Side-chain choices for a minibinder against ErpA

An arginine on a strand of ErpA, the iron-sulfur cluster insertion protein from Syntrophus, stood out at the site bound in the model of an 83-residue minibinder. Acidic, aromatic and aliphatic binder side chains all gathered around it.

Target sequence: MMILDVTEKADAAIRQFLENRTGSSTIRILRQNALGPGLAMVIDEPGEKDLTVTVRNIVFAINRDLLNKARPIRIDFVEYGGRKGFLLTSSLPTGGCG

Starting binder: DPKIIDSPNVQFAIDAIHYTFNRDTGDAYEYDTNTKELSKIPKKDVSVEEKTSKNGIIYYQLTVKDKSGKIRKADVLLIFHLN

Structure prediction before any mutation:
Amino acid sequence: MMILDVTEKADAAIRQFLENRTGSSTIRILRQNALGPGLAMVIDEPGEKDLTVTVRNIVFAINRDLLNKARPIRIDFVEYGGRKGFLLTSSLPTGGCG
Amino acid sequence: DPKIIDSPNVQFAIDAIHYTFNRDTGDAYEYDTNTKELSKIPKKDVSVEEKTSKNGIIYYQLTVKDKSGKIRKADVLLIFHLN
């Protein structure tokens, strides 16, 4: 059972994004802010308390405590409003209380 | 029935500092996870550019001058959110 589920579309999109870059190729998964719902993906080096997870040769980094709260995390690549972007879903609560 | 949202907020972290930039208003904030202090960043100290990679992937290049005057840069992928 996967902790981090990256769809074929998301894998392809991330791989395409990284192929033309110099420097770090790690995708760091962060909470959007310290108190809110949602996750973000940033090109960065792993933090000191991050775990790294490799999925089909892409390296993701995520804080240990965050991973425990958010797993399983699913990363998809979708279209909304004429724009293509990533959709991250997780077990993190929405709406603050709950 | 989750609802997809294209939030105007672009977020990233460098070390212990979390940054938020609102694409619609230009407002930017930093949150220090060690001190728990939330501070607004003057608009003159933030630069954000939406970009599209060669293969059509949308992302944001952010440059932020923090309170100490240090310049920080990040590339942040476009994330949609579920409500």
């Amino acid at each position: 059972m996967m902790i981090l589920d990256v769809t074929e579309k998301a894998d392809a999109a991330i791989r395409q994004f990284l192929e033309n870059r110099t420097g770090s190729s790690t995708i760091r998964i962060l909470r959007q802010n310290a108190l809110g719902p949602g996750l973000a993906m940033v090109i960065d080096e792993p933090g000191e308390k991050d775990l790294t997870v490799t999925v089909r040769n892409i390296v993701f980094a995520i804080n240990r405590d965050l991973l425990n709260k958010a797993r399983p995390i699913r990363i998809d690549f979708v279209e909304y409003g004429g724009r293509k972007g990533f959709l991250l879903t997780s077990s993190l609560p929405t709406g603050g209380c709950g | 029935d989750p609802k997809i949202i294209d939030s105007p907020n672009v977020q990233f972290a460098i070390d212990a500092i979390h940054y938020t930039f609102n694409r619609d208003t230009g407002d930017a904030y930093e949150y220090d996870t060690n001190t728990k202090e939330l501070s607004k960043i003057p608009k003159k100290d933030v630069s954000v550019e939406e970009k599209t990679s060669k293969n059509g992937i949308i992302y944001y290049q952010l440059t932020v001058k923090d309170k100490s005057g240090k310049i920080r840069k990040a590339d942040v992928l476009l994330i949609f959110h579920l409500n």

That residue, target Arg83, formed salt bridges with binder Asp6 and Glu50, while the binder's C-terminal stretch paired its backbone with target Met41, Ile43 and Phe86. All structures and effects on binding described here were computed, not measured. Each trial made one mutation in the template, the best design up to that point.

The first trial, I79V, left predicted binding about the same. Valine is one carbon shorter than isoleucine, yet from this binder loop it still reached target Met41 and Leu88. The starting design remained the template.

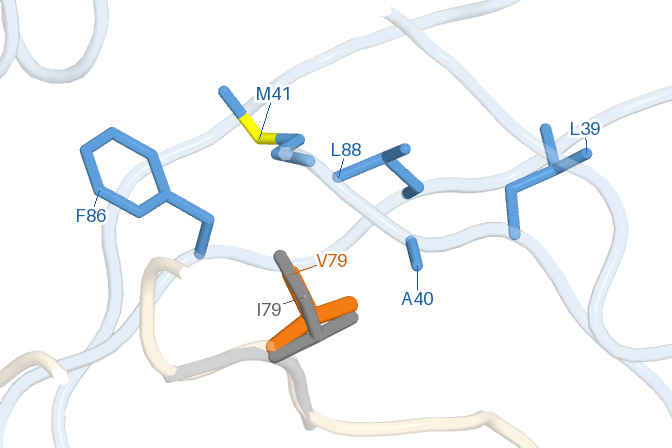
I79V, with the old side chain in gray, the new one in orange and target residues, including Met41 and Leu88, in blue. The close-ups each come from a single predicted structure, whose polar contacts are dashed; only those that persist from model to model count as bonds in the text.

D1S brought a predicted gain and was carried forward. Neither aspartate nor serine at the binder's N-terminus held a steady contact with the target, and elsewhere binder His81 and Leu82 lost their packing against target Gln32 and Thr89, respectively. The contacts do not explain the improvement.

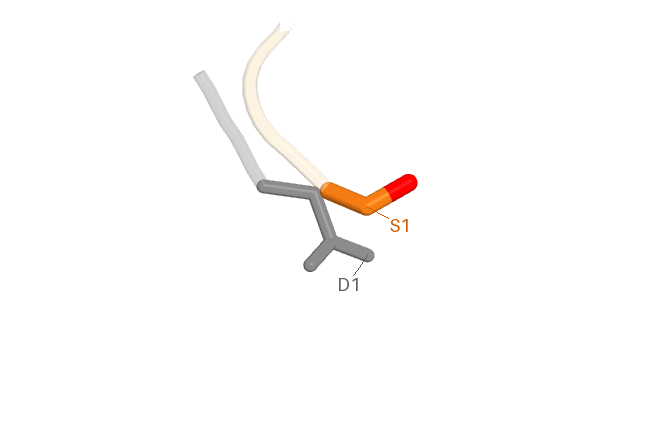
D1S, with no target residue near enough to be drawn.

With D15G came a further predicted gain, and the glycine joined the template. This loop position had no lasting target contact before or after, and binder His18 lost a hydrogen bond to the backbone of target Ala34. Glycine may have eased the loop's geometry or removed an unhelpful charge, but the contacts establish neither.

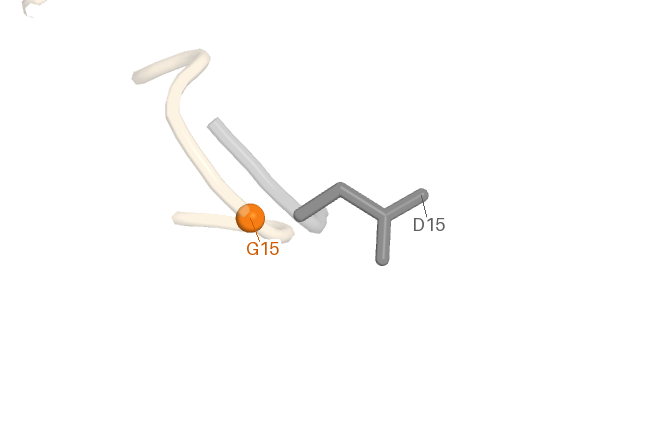
D15G in a binder loop, with no target residue within drawing range.

D6E produced a predicted loss and was dropped. Aspartate in this loop had both rested against target Tyr80 and paired with target Arg83, whereas the longer glutamate kept only the salt bridge. Some new packing appeared elsewhere, but backbone hydrogen bonds from binder Ile4 to target Tyr80 and from binder Ala13 to target Arg31 disappeared. Since the charge was unchanged, the extra length probably disturbed the fit.

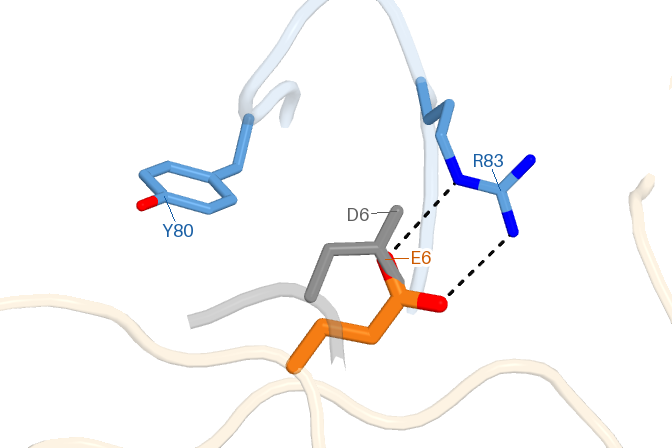
D6E beside target Tyr80 and Arg83.

E50F caused a large predicted loss, so the template kept its glutamate. From a binder strand, Glu50 had formed a salt bridge with target Arg83, while phenylalanine found no steady partner. Binder contacts with target Leu30, Arg31 and Asn33 also fell away. The likely cost was giving up a charge pair for a ring with nothing to cover.

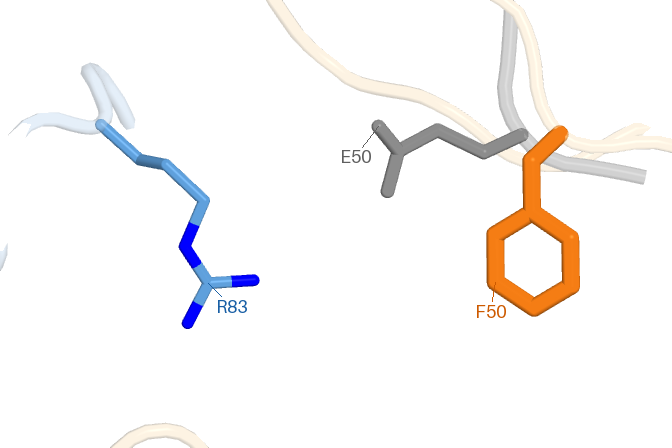
E50F and target Arg83.

V76S gave a predicted gain and entered the template. Valine on this binder strand had leaned on target Val42; serine instead hydrogen-bonded to the backbone of target Met41. The surroundings shifted too: the backbones of binder Asn9 and Gly15 gained hydrogen bonds to target Gln32 and Arg28, while binder Phe12 left target Leu30 and Val42. From this trial alone, either the hydroxyl or the smaller size could have been responsible.

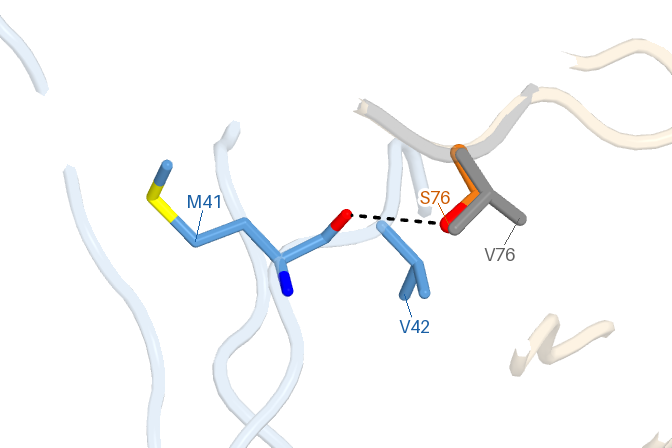
V76S next to target Met41 and Val42.

H81Q made no appreciable difference to predicted binding and was not kept. Histidine on the binder's last strand had both packed against and hydrogen-bonded to target Gln32. Glutamine preserved only the hydrogen bond, suggesting that the ring's packing was dispensable.

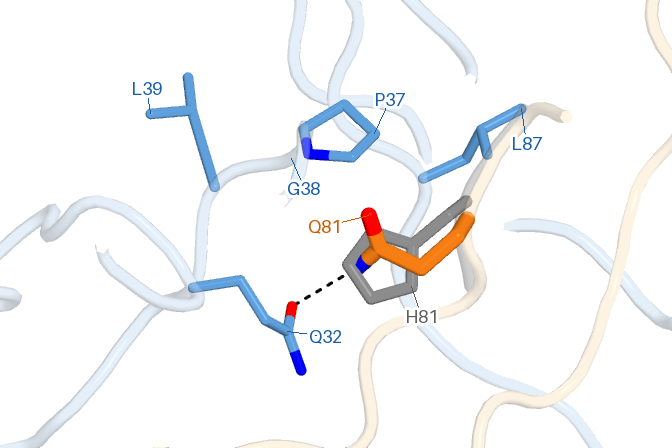
H81Q among target Gln32, Pro37 and Gly38.

The prediction for S76A was also level with the template, which retained serine. Alanine only grazed target Met41 and Val42 and lacked the hydroxyl that had bonded to the Met41 backbone. Because it did about as well anyway, the earlier gain probably owed more to removing valine's branched bulk than to adding a hydrogen bond.

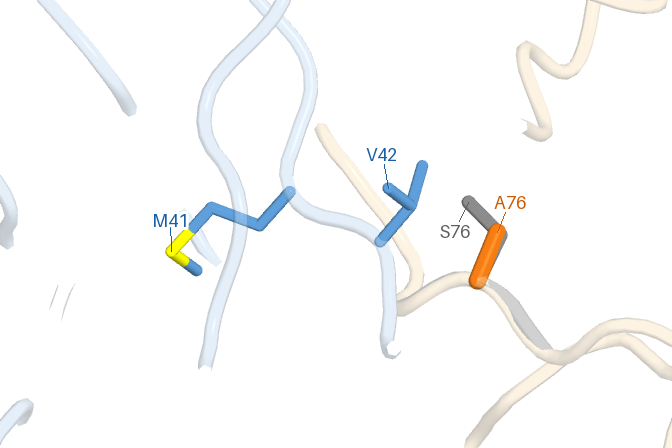
S76A alongside target Met41 and Val42.

L78F yielded neither a predicted gain nor a loss, and leucine stayed. Both residues in this binder loop lay against target Arg83 and Gly85 and shared a backbone hydrogen bond with target Phe86. The ring also reached target Lys84, but losses elsewhere, including the packing of binder Asp6 on target Tyr80, may have offset that.

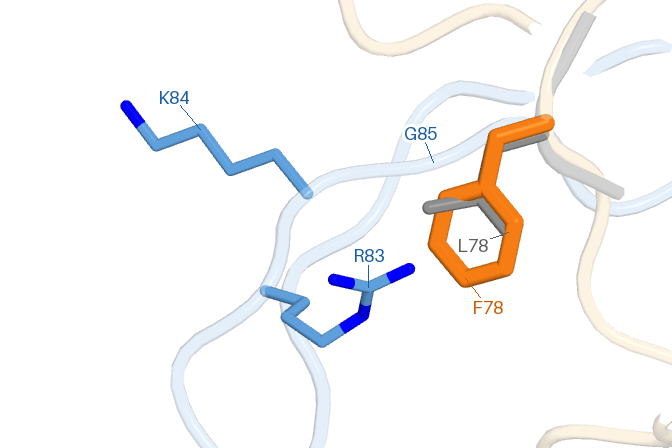
L78F against target Arg83, Lys84 and Gly85.

Predicted binding held steady with H81F, which was set aside. Phenylalanine gave up both of histidine's interactions with target Gln32 and settled against target Pro37. Either this nonpolar contact compensated, or the hydrogen bond had contributed little.

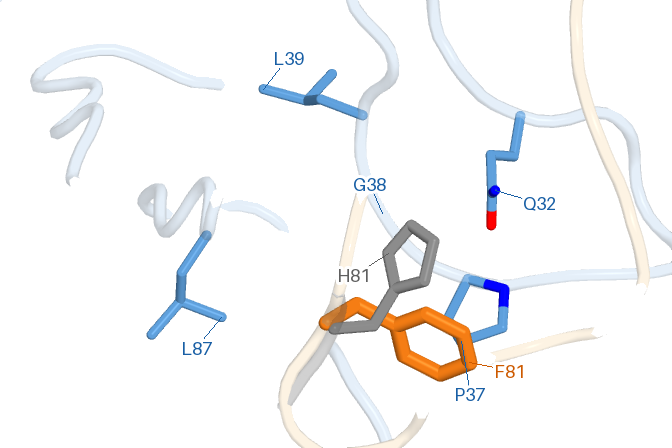
H81F with target Gln32, Pro37 and their neighbors.

K54R was neutral in the prediction, leaving the template as it was. Lysine and arginine alike only brushed target Asn20 from a binder loop, so the mutation preserved the charge and found no new partner.

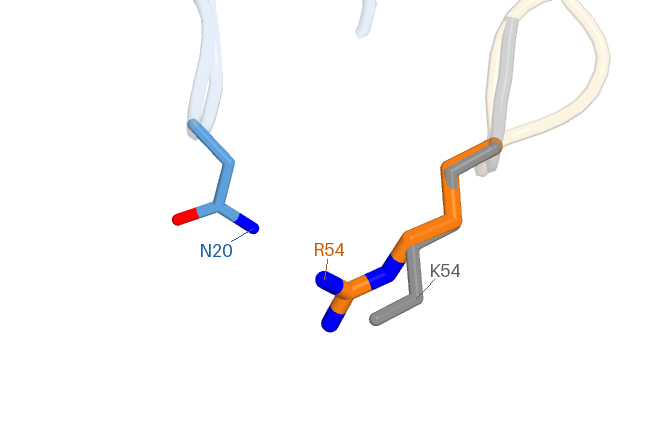
K54R near target Asn20.

For H18R, too, the computed outcome was a tie, and histidine was retained. Arginine on this binder strand maintained the packing against target Leu30 but brought its positive charge close to target Arg28. Any repulsion was apparently too small to matter or was balanced by other effects.

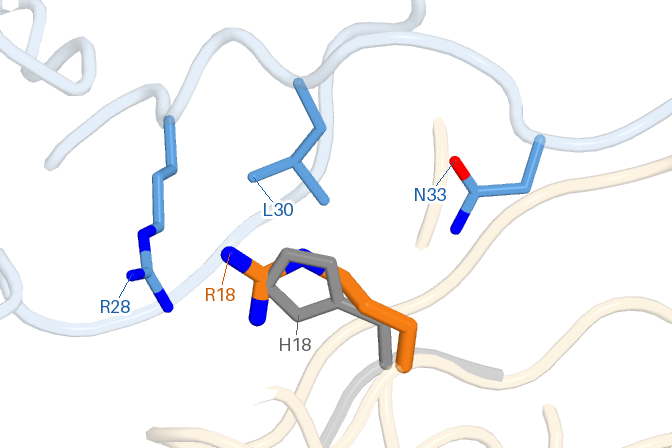
H18R with target Arg28, Leu30 and Asn33.

H81Y brought no clear predicted change and was not adopted. Tyrosine reproduced histidine's hydrogen bond and packing with target Gln32 and extended to target Gly38. With histidine, glutamine, phenylalanine and tyrosine all faring alike, this position appeared permissive.

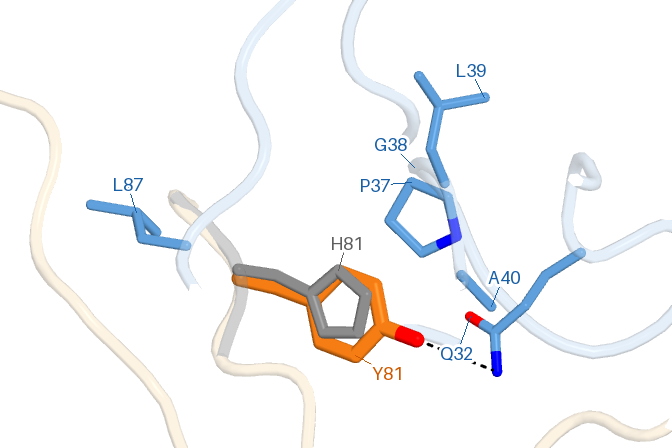
H81Y amid target Gln32, Pro37, Gly38 and Leu39.

F80Y left predicted binding essentially unchanged, so phenylalanine stayed. In its loop, binder Phe80 had covered target Val78, Tyr80, Arg83, Lys84 and Gly85. Tyrosine kept much of that packing, reached target Leu87 and added hydrogen bonds to the target backbone at Tyr80, Arg83 and Leu88. Meanwhile binder Asp6 lost its salbridge partner, target Arg83, which may have cancelled any benefit.

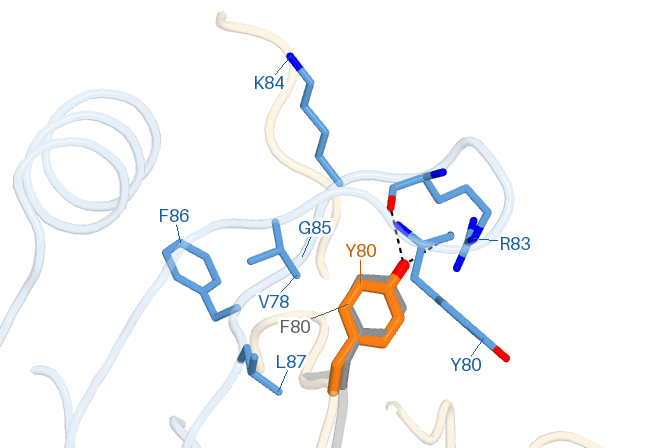
Binder mutation F80Y beside target Val78, Tyr80, Arg83 and Leu87.

F80N led to a large predicted loss and was rejected. Asparagine retained the backbone hydrogen bond with target Phe86, but of the broad surface under the ring it touched only target Val78. Several hydrogen bonds elsewhere also vanished. Together with the tolerance of tyrosine, this suggests that the patch needs a large, ring-like side chain and that backbone pairing alone is insufficient.

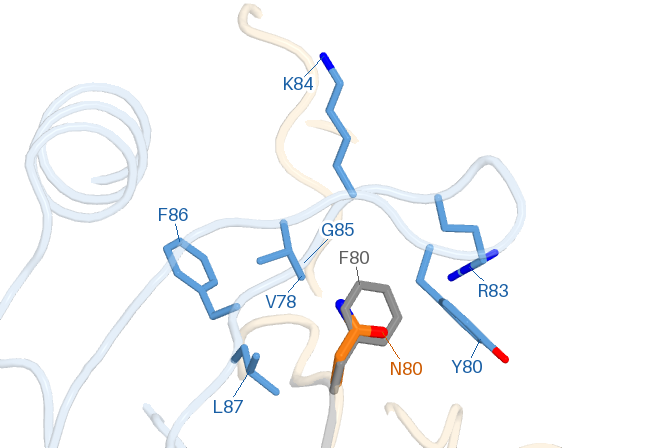
Binder mutation F80N beside target Val78, Tyr80, Gly85 and Phe86.

Q11T came out even in predicted binding and was not carried forward. Glutamine on this binder strand had touched target Ala40. Threonine added packing with target Leu30 and Gln32 and a hydrogen bond to the Gln32 backbone, while binder Thr20 lost its hydrogen bond to target Asn33. Richer local contacts thus did not ensure a better design.

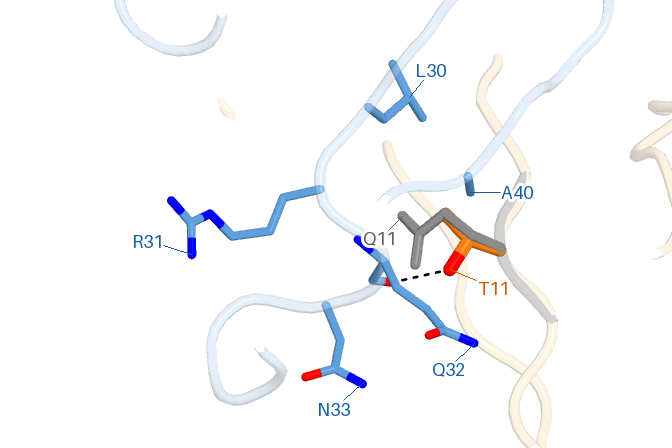
Q11T facing target Leu30, Gln32 and Ala40.

The best design overall combined D1S, D15G and V76S. It showed a large predicted gain over the start, and its interface was modelled with confidence.

Final binder: SPKIIDSPNVQFAIGAIHYTFNRDTGDAYEYDTNTKELSKIPKKDVSVEEKTSKNGIIYYQLTVKDKSGKIRKADSLLIFHLN

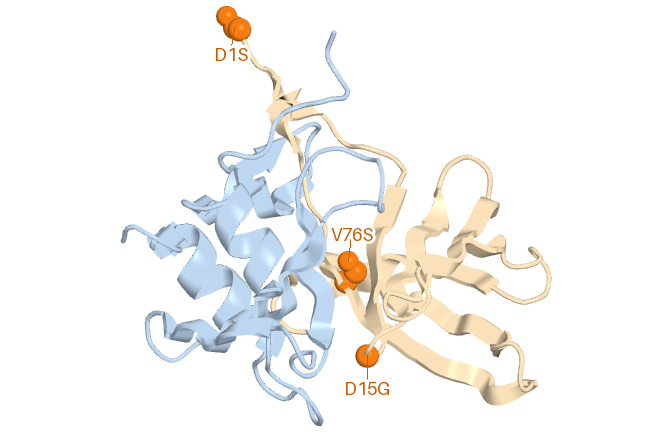
The final complex, with ErpA in pale blue, the binder in pale orange and the side chains that differ from the start as orange spheres.

Taken together, the predictions favored a binder whose residues 75 to 80 paired with the target backbone at Met41, Ile43 and Phe86, with binder Leu77 and Ile79 supplying nonpolar packing around target Met41. The clearest side-chain preferences lay near target Arg83: an aromatic ring at binder position 80, a salt-bridging glutamate at 50, and aspartate over glutamate at 6. Binder Ile57 and Tyr59 also covered Phe17 on a target helix, although they were never varied.

The predictions further favored a small residue, serine or alanine, at binder position 76, and for less evident reasons serine at 1 and glycine at 15 in place of aspartates. Positions 11, 18, 54, 78, 79 and 81 accepted the replacements tried without improving. The changes to avoid were trading the ring at 80 for a small polar group, replacing the acid at 50 with a hydrophobic ring, lengthening the acid at 6 and restoring valine's bulk at 76.